# An antibody Fv against the helices and loop of FlgN

This site on FlgN, a flagellar protein from Hahella, poses a mixed chemical problem. Its helices set hydrophobic side chains beside charged glutamates, and the connecting loop is rich in proline and asparagine. A binder has to cover the greasy surface without leaving polar groups buried and unpartnered.

Target sequence: MNTLEAQRCRLQEELALAEKELEELLRTPNPNKTMVNFYSDLLVRNRELIRMIDTHLSQSSHWITDRANSIAKLADGVA

Starting Fv: VH: EVQLVESGGNLVQPGGSLRLSCEVSGFTISKYMMSWVRQAPGQGLEWLSIITRFKITFYAESVKDRFTISRPDSKNTLYLQMNSLRAEDTGTYFCARLNIKSDYGMDVWGQGTTVTVSS VL: DIQMTQSPSSLSASVGDRVTITCQASQDIDKYLNWYQQKPGKAPKLLIYGASSLHTGVSSKFSGSGSGTHFTLTISSLQPEDIATYYCQQNYDFTSSFGGGTKVEIK

Co-folded model of the target and the binder:
Amino acid sequence: MNTLEAQRCRLQEELALAEKELEELLRTPNPNKTMVNFYSDLLVRNRELIRMIDTHLSQSSHWITDRANSIAKLADGVA
Amino acid sequence: EVQLVESGGNLVQPGGSLRLSCEVSGFTISKYMMSWVRQAPGQGLEWLSIITRFKITFYAESVKDRFTISRPDSKNTLYLQMNSLRAEDTGTYFCARLNIKSDYGMDVWGQGTTVTVSS
Amino acid sequence: DIQMTQSPSSLSASVGDRVTITCQASQDIDKYLNWYQQKPGKAPKLLIYGASSLHTGVSSKFSGSGSGTHFTLTISSLQPEDIATYYCQQNYDFTSSFGGGTKVEIK
Repeated sequence: MNTLEAQRCRLQEELALAEKELEELLRTPNPNKTMVNFYSDLLVRNRELIRMIDTHLSQSSHWITDRANSIAKLADGVA
Repeated sequence: EVQLVESGGNLVQPGGSLRLSCEVSGFTISKYMMSWVRQAPGQGLEWLSIITRFKITFYAESVKDRFTISRPDSKNTLYLQMNSLRAEDTGTYFCARLNIKSDYGMDVWGQGTTVTVSS
Repeated sequence: DIQMTQSPSSLSASVGDRVTITCQASQDIDKYLNWYQQKPGKAPKLLIYGASSLHTGVSSKFSGSGSGTHFTLTISSLQPEDIATYYCQQNYDFTSSFGGGTKVEIK
């Protein structure tokens, strides 16, 4: 769970940098096609990986939320 | 002023190791692709390695698996770790900045640091 | 691997001459070719990028042309300060290979 969140954060940072570089590259008069393709493919890949992590975290979030609620009920009984 | 300063060149024996440093001033190193290029005495320029803004690395076949380019986030410095050095690695080592506005041309170079691999 | 072949390997010309250096790529590299000047004992200096675009602060006596596999660098009027070795470099991919260089001298 926490490891996937750290990986997601890194992928999001890479995505932001790649978007900025691709934007800058496409503003040049004759952008290098190999570089454009490299960053475009990186964006597609990172967006797909983030989607997969978010789907998994959403499913696990239900499980984590249910456990947190159960723990909170125990803490209320103890407190 | 934009400037690159290489250091760490030395005399080493074959099979030895060296780490070269390239200190960057006048710009943030993580905003650019960076490269190492060498030049043997009396010879032409030989590209060695590139590190992208995302720390994705590429190497010339001649140095692959022996050299490692790196760029720690906490420093404004580029490194080249050189292992298993050979006589043919003798030369002047330059670091260079690649500029997206010049279609990734190497628009800034250091003055180089000299590595001699000799018994 | 993209190999870059420069010719001639050296040349000698008179002050005021028009000088042309050629560079051949082992495959189509579109126009992703840079030219550099290196004076003796100095670091290289970017002259031309994208085959024909003049880098900021570079004299317009330098011009580049070509695409695909054949490229030229032209010095319109050779002067003593142009004594140097000139290199082409492909940046079609990240391997950034250089040509062997052309040493330019004055007679």

HC and LC mark the antibody's heavy and light chains, each numbered sequentially rather than by an antibody scheme. All structures and binding effects here are computed, and only experiment could confirm them. Each candidate is compared with the parent sequence, the best design up to that point. The starting Fv has no reliably placed complex.

## The CDR-H2, CDR-L3 and CDR-H3 loops

The first candidate is HC R53Q + HC F54G + LC F94Y, at positions whose contacts cannot yet be assigned. What the set does, in the prediction, is reduce binding. The complex remains unresolved, and no single substitution can be blamed.

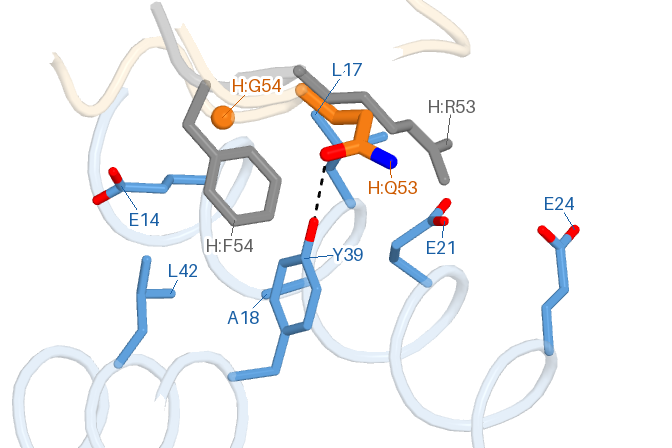
HC F54G + HC R53Q near target Leu17, Glu21 and Tyr39, with old side chains gray, new ones orange and target residues blue. Throughout, dashed lines are the polar contacts of just the one model drawn; the text follows the consensus of the predictions, so the two can differ.

LC F94L exchanges a CDR-L3 ring, its partners still unknown, for a branched aliphatic side chain. The predicted effect on binding is unfavorable. With neither version convincingly docked, there are no contacts to explain why.

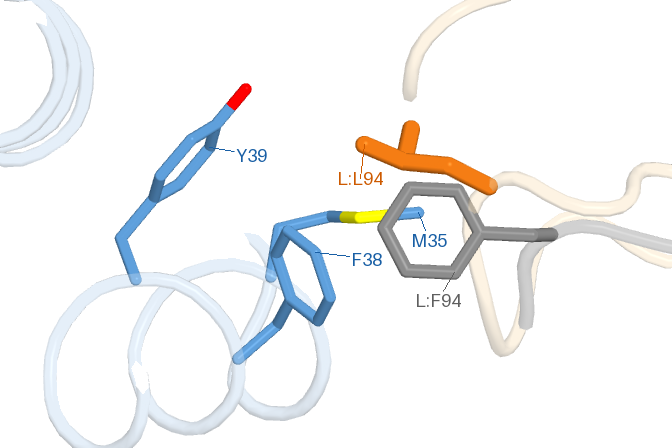
LC F94L with target Met35, Phe38 and Tyr39.

HC D103N turns a CDR-H3 carboxylate, likewise without assigned contacts, into an amide. Incorporating it is expected to boost affinity, and it enters the parent sequence. A defined complex now emerges, with HC Asn103 just grazing target Thr28, Asn30 and Asn32. Such light contact explains little, but shedding a negative charge may ease the approach to a glutamate-rich site.

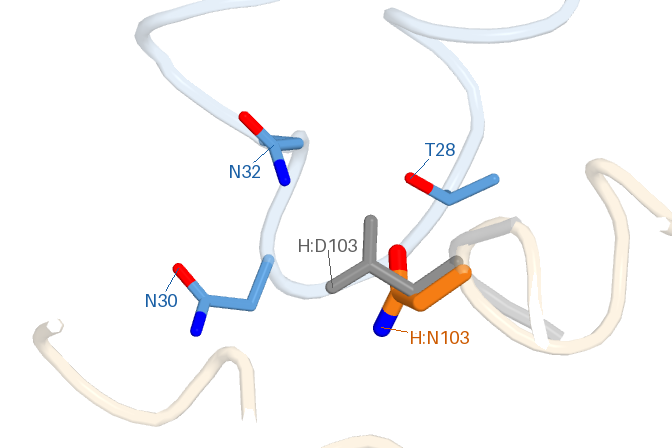
HC D103N with target Thr28, Asn30 and Asn32.

## The surface around target Met35 and Phe38

LC F94M replaces a ring that now rests against target Met35 and Phe38. Versus the parent sequence, this variant is probably the weaker binder. The methionine keeps Met35, which HC Met33 also reaches, but loses Phe38. A flexible chain seems a poor stand-in for a flat ring spanning both.

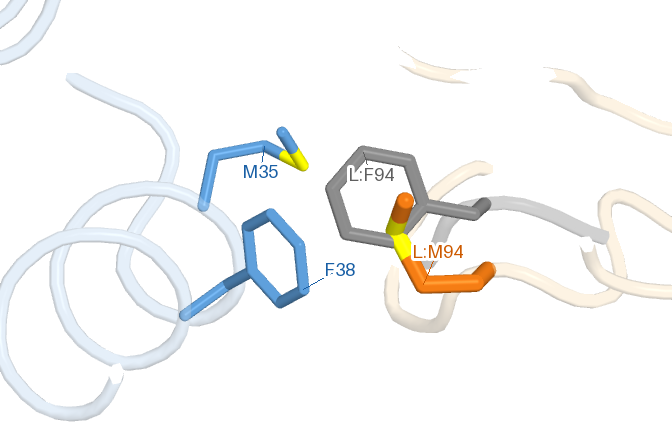
LC F94M with target Met35 and Phe38.

HC Y104R alters a tyrosine that hydrogen-bonds to target Glu21 and leans on Met35. The computed result is much weaker binding, and the complex can no longer be placed with confidence. Arginine could in principle pair with the glutamate, but it presumably cannot supply the ring's packing against the methionine.

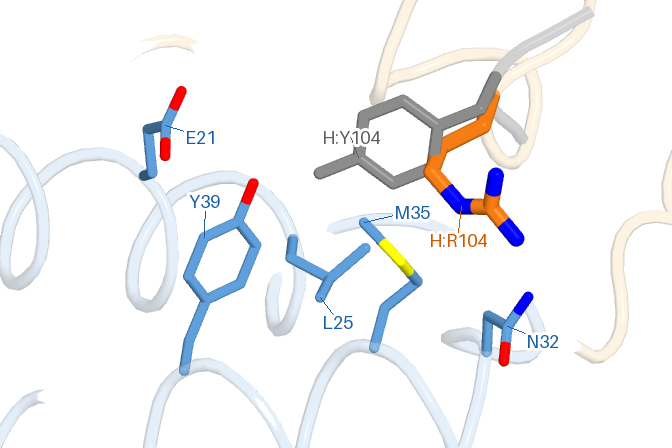
HC Y104R with target Glu21, Leu25, Met35 and Tyr39.

HC F58H changes a CDR-H2 ring that lies against target Phe38. Should it be made, recognition of the target is predicted to deteriorate. The docking becomes uncertain, perhaps because the smaller, more polar imidazole is a poorer neighbor for a phenyl ring.

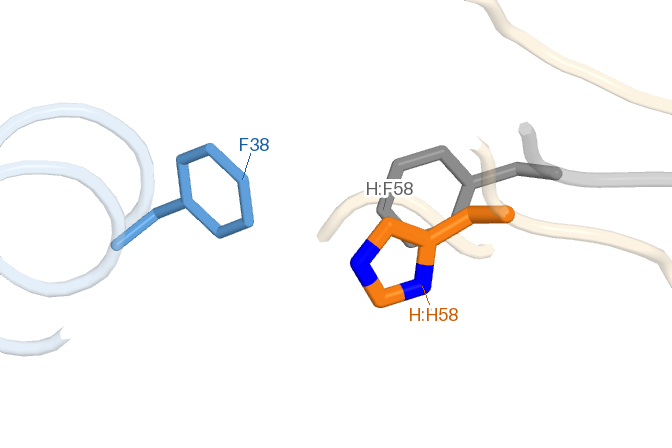
HC F58H with target Phe38.

LC Y92G strips the side chain from a residue whose backbone hydrogen-bonds to target Thr34. What this does, basically, is leave predicted binding about where it was. The backbone bond survives and LC Asp93 settles against Thr34, so the ring looks dispensable. The parent sequence keeps its tyrosine.

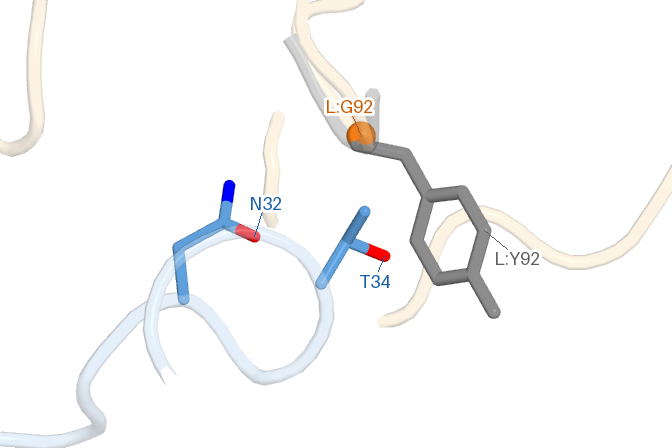
LC Y92G with target Asn32 and Thr34.

LC F94S puts a small hydroxyl side chain in place of the ring bridging target Met35 and Phe38. The modelled effect is strongly unfavorable, and no dependable binding mode remains. Serine is probably too short and too polar to cover either hydrophobic partner.

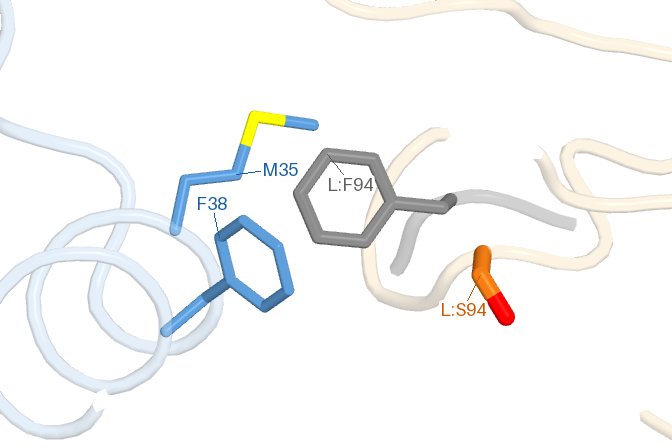
LC F94S, laid onto the parent sequence's pose, with target Met35 and Phe38.

HC Y104N returns to the tyrosine that engages target Glu21 and Met35. Incorporating it is predicted to reduce affinity, and the pose is again ill defined. Asparagine can donate a hydrogen bond, but it likely lacks both the reach and the nonpolar surface of tyrosine.

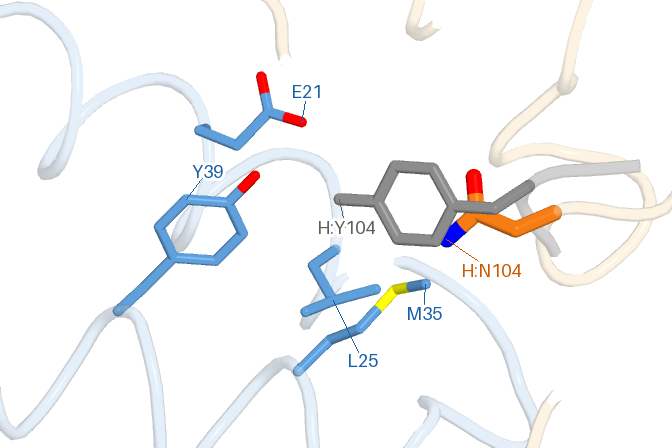
HC Y104N with target Glu21, Leu25, Met35 and Tyr39.

LC Y92E places an acid at the position that holds target Thr34 through its backbone. Against the parent sequence, this variant is probably about an equally good binder, and it is not carried forward. The backbone bond persists and the glutamate adds its own hydrogen bond to Thr34. That bond may only repay the cost of taking the carboxylate away from water.

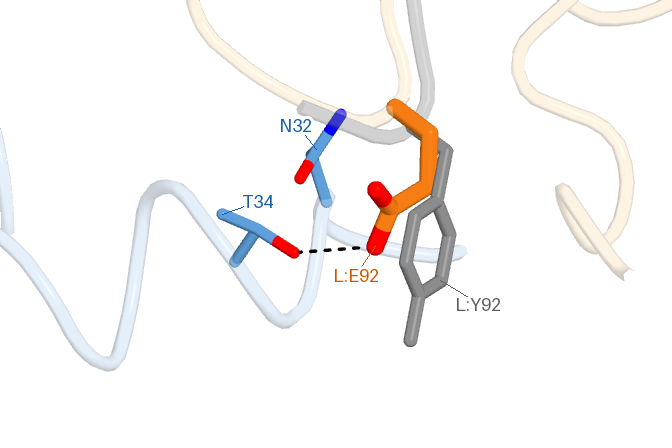
LC Y92E with target Asn32 and Thr34.

## The helical face around target Leu17 and Tyr39

HC F54L + HC I100P + LC F94R changes three hydrophobic contacts together. HC Phe54 sits among target Glu14, Leu17, Ala18, Tyr39 and Leu42, HC Ile100 lies along Glu21, Glu24 and Leu25, and LC Phe94 covers Met35 and Phe38. The calculation gives far weaker binding, with no trustworthy pose. Proline could distort CDR-H3, and arginine brings charge to a greasy patch, but this candidate cannot separate the three effects.

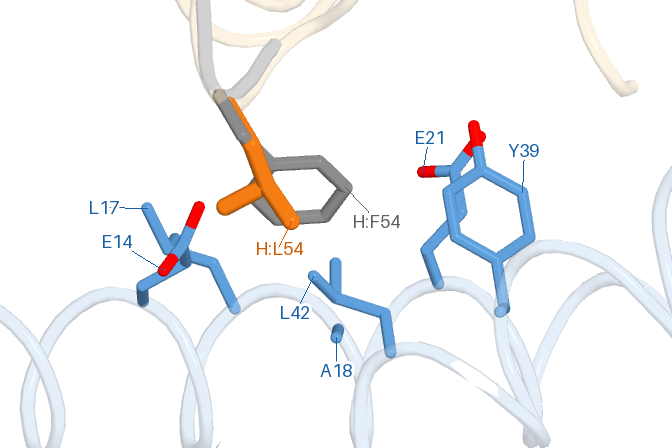
HC F54L, laid onto the parent sequence's pose, with target Glu14, Leu17, Ala18, Tyr39 and Leu42.

HC F54H swaps the ring nestled among target Glu14, Leu17, Ala18, Tyr39 and Leu42 for an imidazole. Should it be made, recognition is expected to continue essentially unaltered, so the parent sequence stands. Histidine keeps those neighbors and hydrogen-bonds to the Ala18 backbone, while HC Arg53 comes against target Glu21. The new bond may simply offset the burial of a more polar ring.

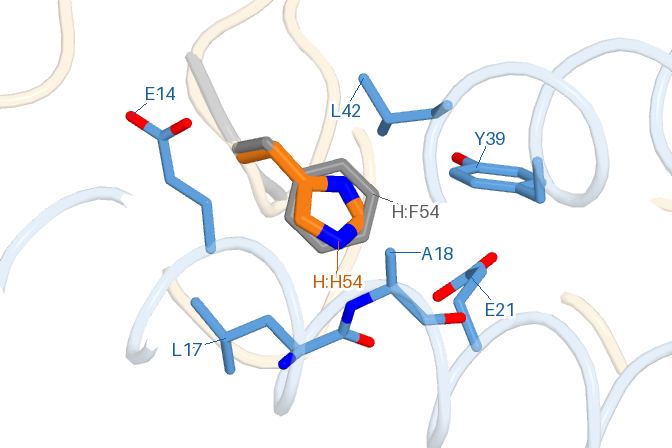
HC F54H, with the old binder laid onto the new pose, beside target Leu17, Ala18, Tyr39 and Leu42.

HC F54L, now alone, replaces that same ring between target Leu17, Tyr39 and their neighbors. What it does, according to the prediction, is boost binding greatly, and it joins the parent sequence. Leucine keeps target Glu14, Leu17, Ala18 and Leu42 but lets go of Tyr39, which LC Phe94 now contacts. HC Arg53 also forms a salt bridge with target Glu24.

My reading is that the more compact side chain lets the Fv seat better across both helices. The loss computed for the earlier triple therefore probably came from its other substitutions.

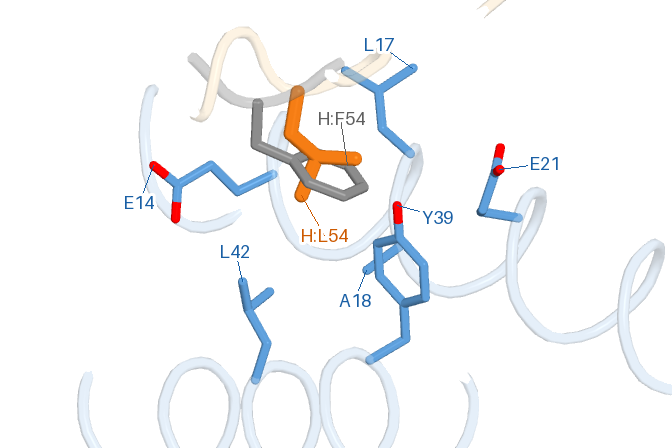
HC F54L with target Glu14, Leu17, Ala18, Tyr39 and Leu42.

LC F94Y adds a hydroxyl to the ring that now touches target Met35, Phe38 and Tyr39. For predicted binding, this is strongly unfavorable. The tyrosine contacts Thr34 and Phe38, giving up Met35 and Tyr39. HC Met33 reaches target Met35 and HC Asn103 bonds to the target Asn32 backbone, but these gains do not compensate. The patch apparently has no comfortable place for a hydroxyl at the ring's tip.

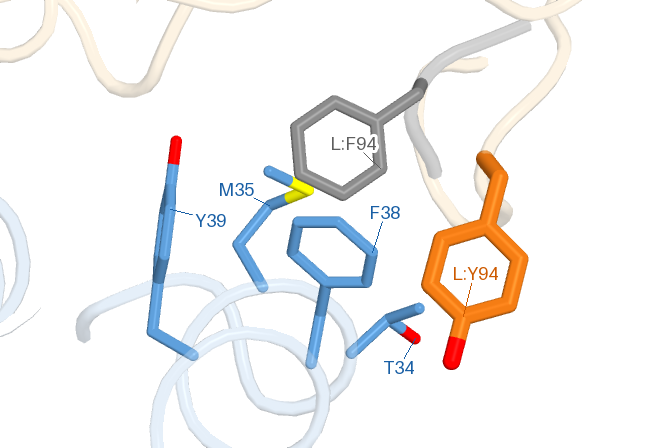
LC F94Y with target Thr34, Met35, Phe38 and Tyr39.

## The flanking contacts and the central helices

HC T52V + HC Y104L + LC D93T is spread over three loops. HC Thr52 only brushes target Tyr39, HC Tyr104 bonds to Glu21 while lying against Leu25 and Met35, and LC Asp93 rests on Thr34. Incorporating the set is expected to reduce affinity.

HC Val52 still skims target Tyr39, LC Thr93 makes only faint contact with Thr34 and Met35, and HC Leu104 retains just Met35. HC Leu54 also loses target Leu42. Losing the tyrosine's hydrogen bond and reach would fit the earlier results at 104, though it is not isolated here.

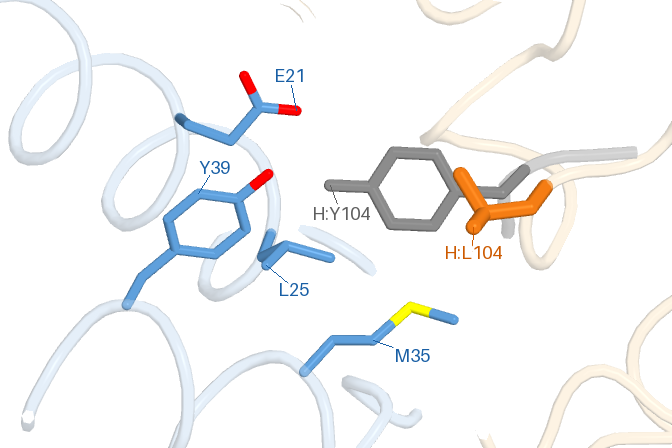
HC Y104L with target Glu21, Leu25, Met35 and Tyr39.

HC L54Y puts a phenol where leucine meets target Glu14, Leu17, Ala18 and Leu42. Versus the parent sequence, this variant is probably a much weaker binder. Tyrosine keeps those partners and adds target Tyr39, while LC Phe94 loses it. A longer contact list at one position can evidently accompany a poorer overall fit.

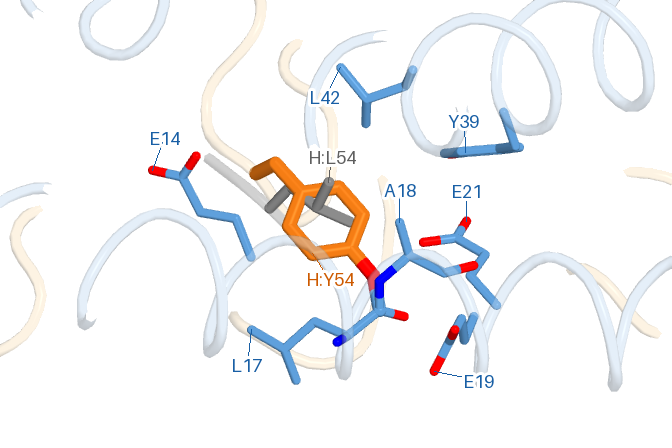
HC L54Y with target Glu14, Leu17, Ala18, Tyr39 and Leu42.

HC F58Y + LC Y32R + LC T95V involves both chains. HC Phe58 lies against target Phe38, and LC Val95's predecessor, Thr95, has no lasting target contact. LC Tyr32, in CDR-L1, bonds to the backbone of target Pro31 and Lys33 and touches Pro31 and Asn32. The computed result is tighter binding, and all three pass into the parent sequence.

LC Arg32 bonds to the backbone of target Asn30 and Pro31 and stays against Asn32. HC Tyr58 only grazes Phe38, and LC Val95 makes no steady contact. A guanidinium suits exposed backbone carbonyls, so the arginine is a plausible contributor, but no variant tests it alone.

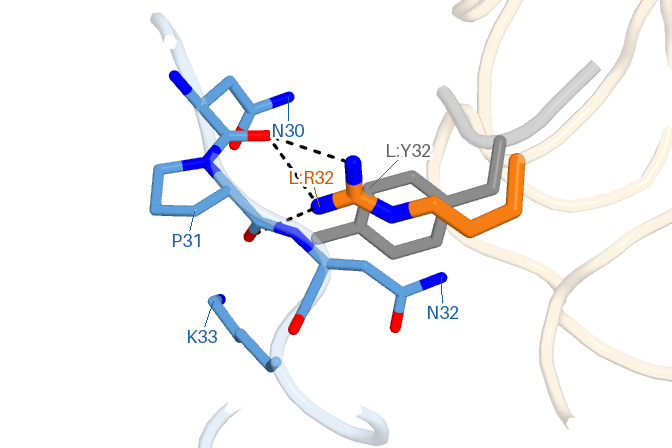
LC Y32R with target Asn30, Pro31, Asn32 and Lys33.

HC L54F restores the original ring in place of the leucine touching target Glu14, Leu17, Ala18 and Leu42. Should it be made, recognition is predicted to deteriorate sharply. As with tyrosine, the ring takes up target Tyr39 and LC Phe94 loses that contact. This supports the idea that an aromatic residue at 54 hinders the fit across the two chains.

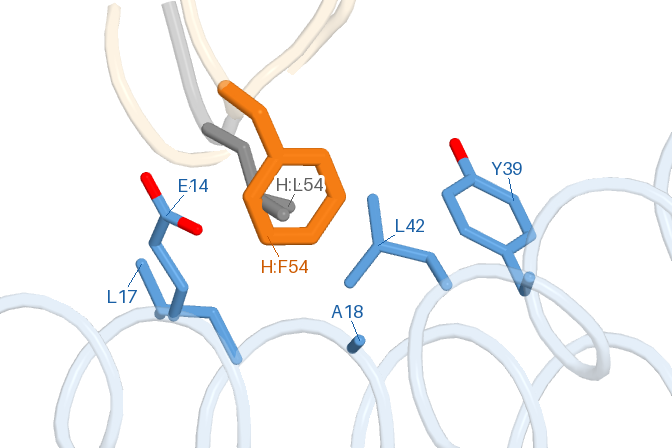
HC L54F with target Glu14, Leu17, Ala18, Tyr39 and Leu42.

## What the site asks of a binder

The best design carries HC F54L + HC F58Y + HC D103N + LC Y32R + LC T95V. It is predicted to bind far better than the starting Fv, with a confidently modelled interface.

Final Fv: VH: EVQLVESGGNLVQPGGSLRLSCEVSGFTISKYMMSWVRQAPGQGLEWLSIITRLKITYYAESVKDRFTISRPDSKNTLYLQMNSLRAEDTGTYFCARLNIKSNYGMDVWGQGTTVTVSS VL: DIQMTQSPSSLSASVGDRVTITCQASQDIDKRLNWYQQKPGKAPKLLIYGASSLHTGVSSKFSGSGSGTHFTLTISSLQPEDIATYYCQQNYDFVSSFGGGTKVEIK

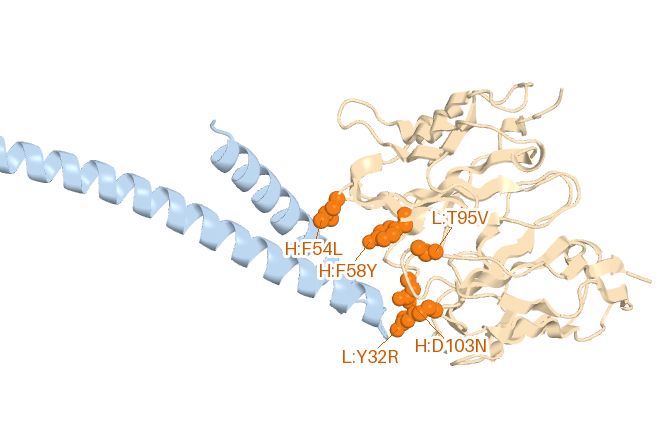
The whole final complex, with the target pale blue, the binder pale orange and side chains that differ from the start as orange spheres.

The predictions favor a hydrophobic center of closely matched shapes. HC 54 does best as leucine, against target Glu14, Leu17, Ala18 and Leu42. LC 94 does best as phenylalanine, spanning target Met35, Phe38 and Tyr39. HC Tyr104 combines a hydrogen bond to target Glu21 with packing against Leu25 and Met35. HC Ile100 and HC Ile56 add aliphatic contact near target Leu25 and Phe38 respectively, though neither is varied alone.

Around that center, the models favor neutral asparagine over aspartate at HC 103. HC Arg53 pairs with a target glutamate, Glu21 in the final complex, and LC Arg32 holds the target loop's backbone. LC Asn91 and LC Tyr92 use their own backbones to bond to target Asn32 and Thr34, with LC Asp93 alongside Thr34, and the side chain at 92 appears to matter little.

The predictions argue against aromatic rings at HC 54, histidine at HC 58, and replacing HC Tyr104 with a charged or small polar residue. At LC 94 they disfavor every alternative tried, even tyrosine. An extra hydrogen bond or contact is no guarantee of better predicted binding here, especially when it comes at the expense of the central packing.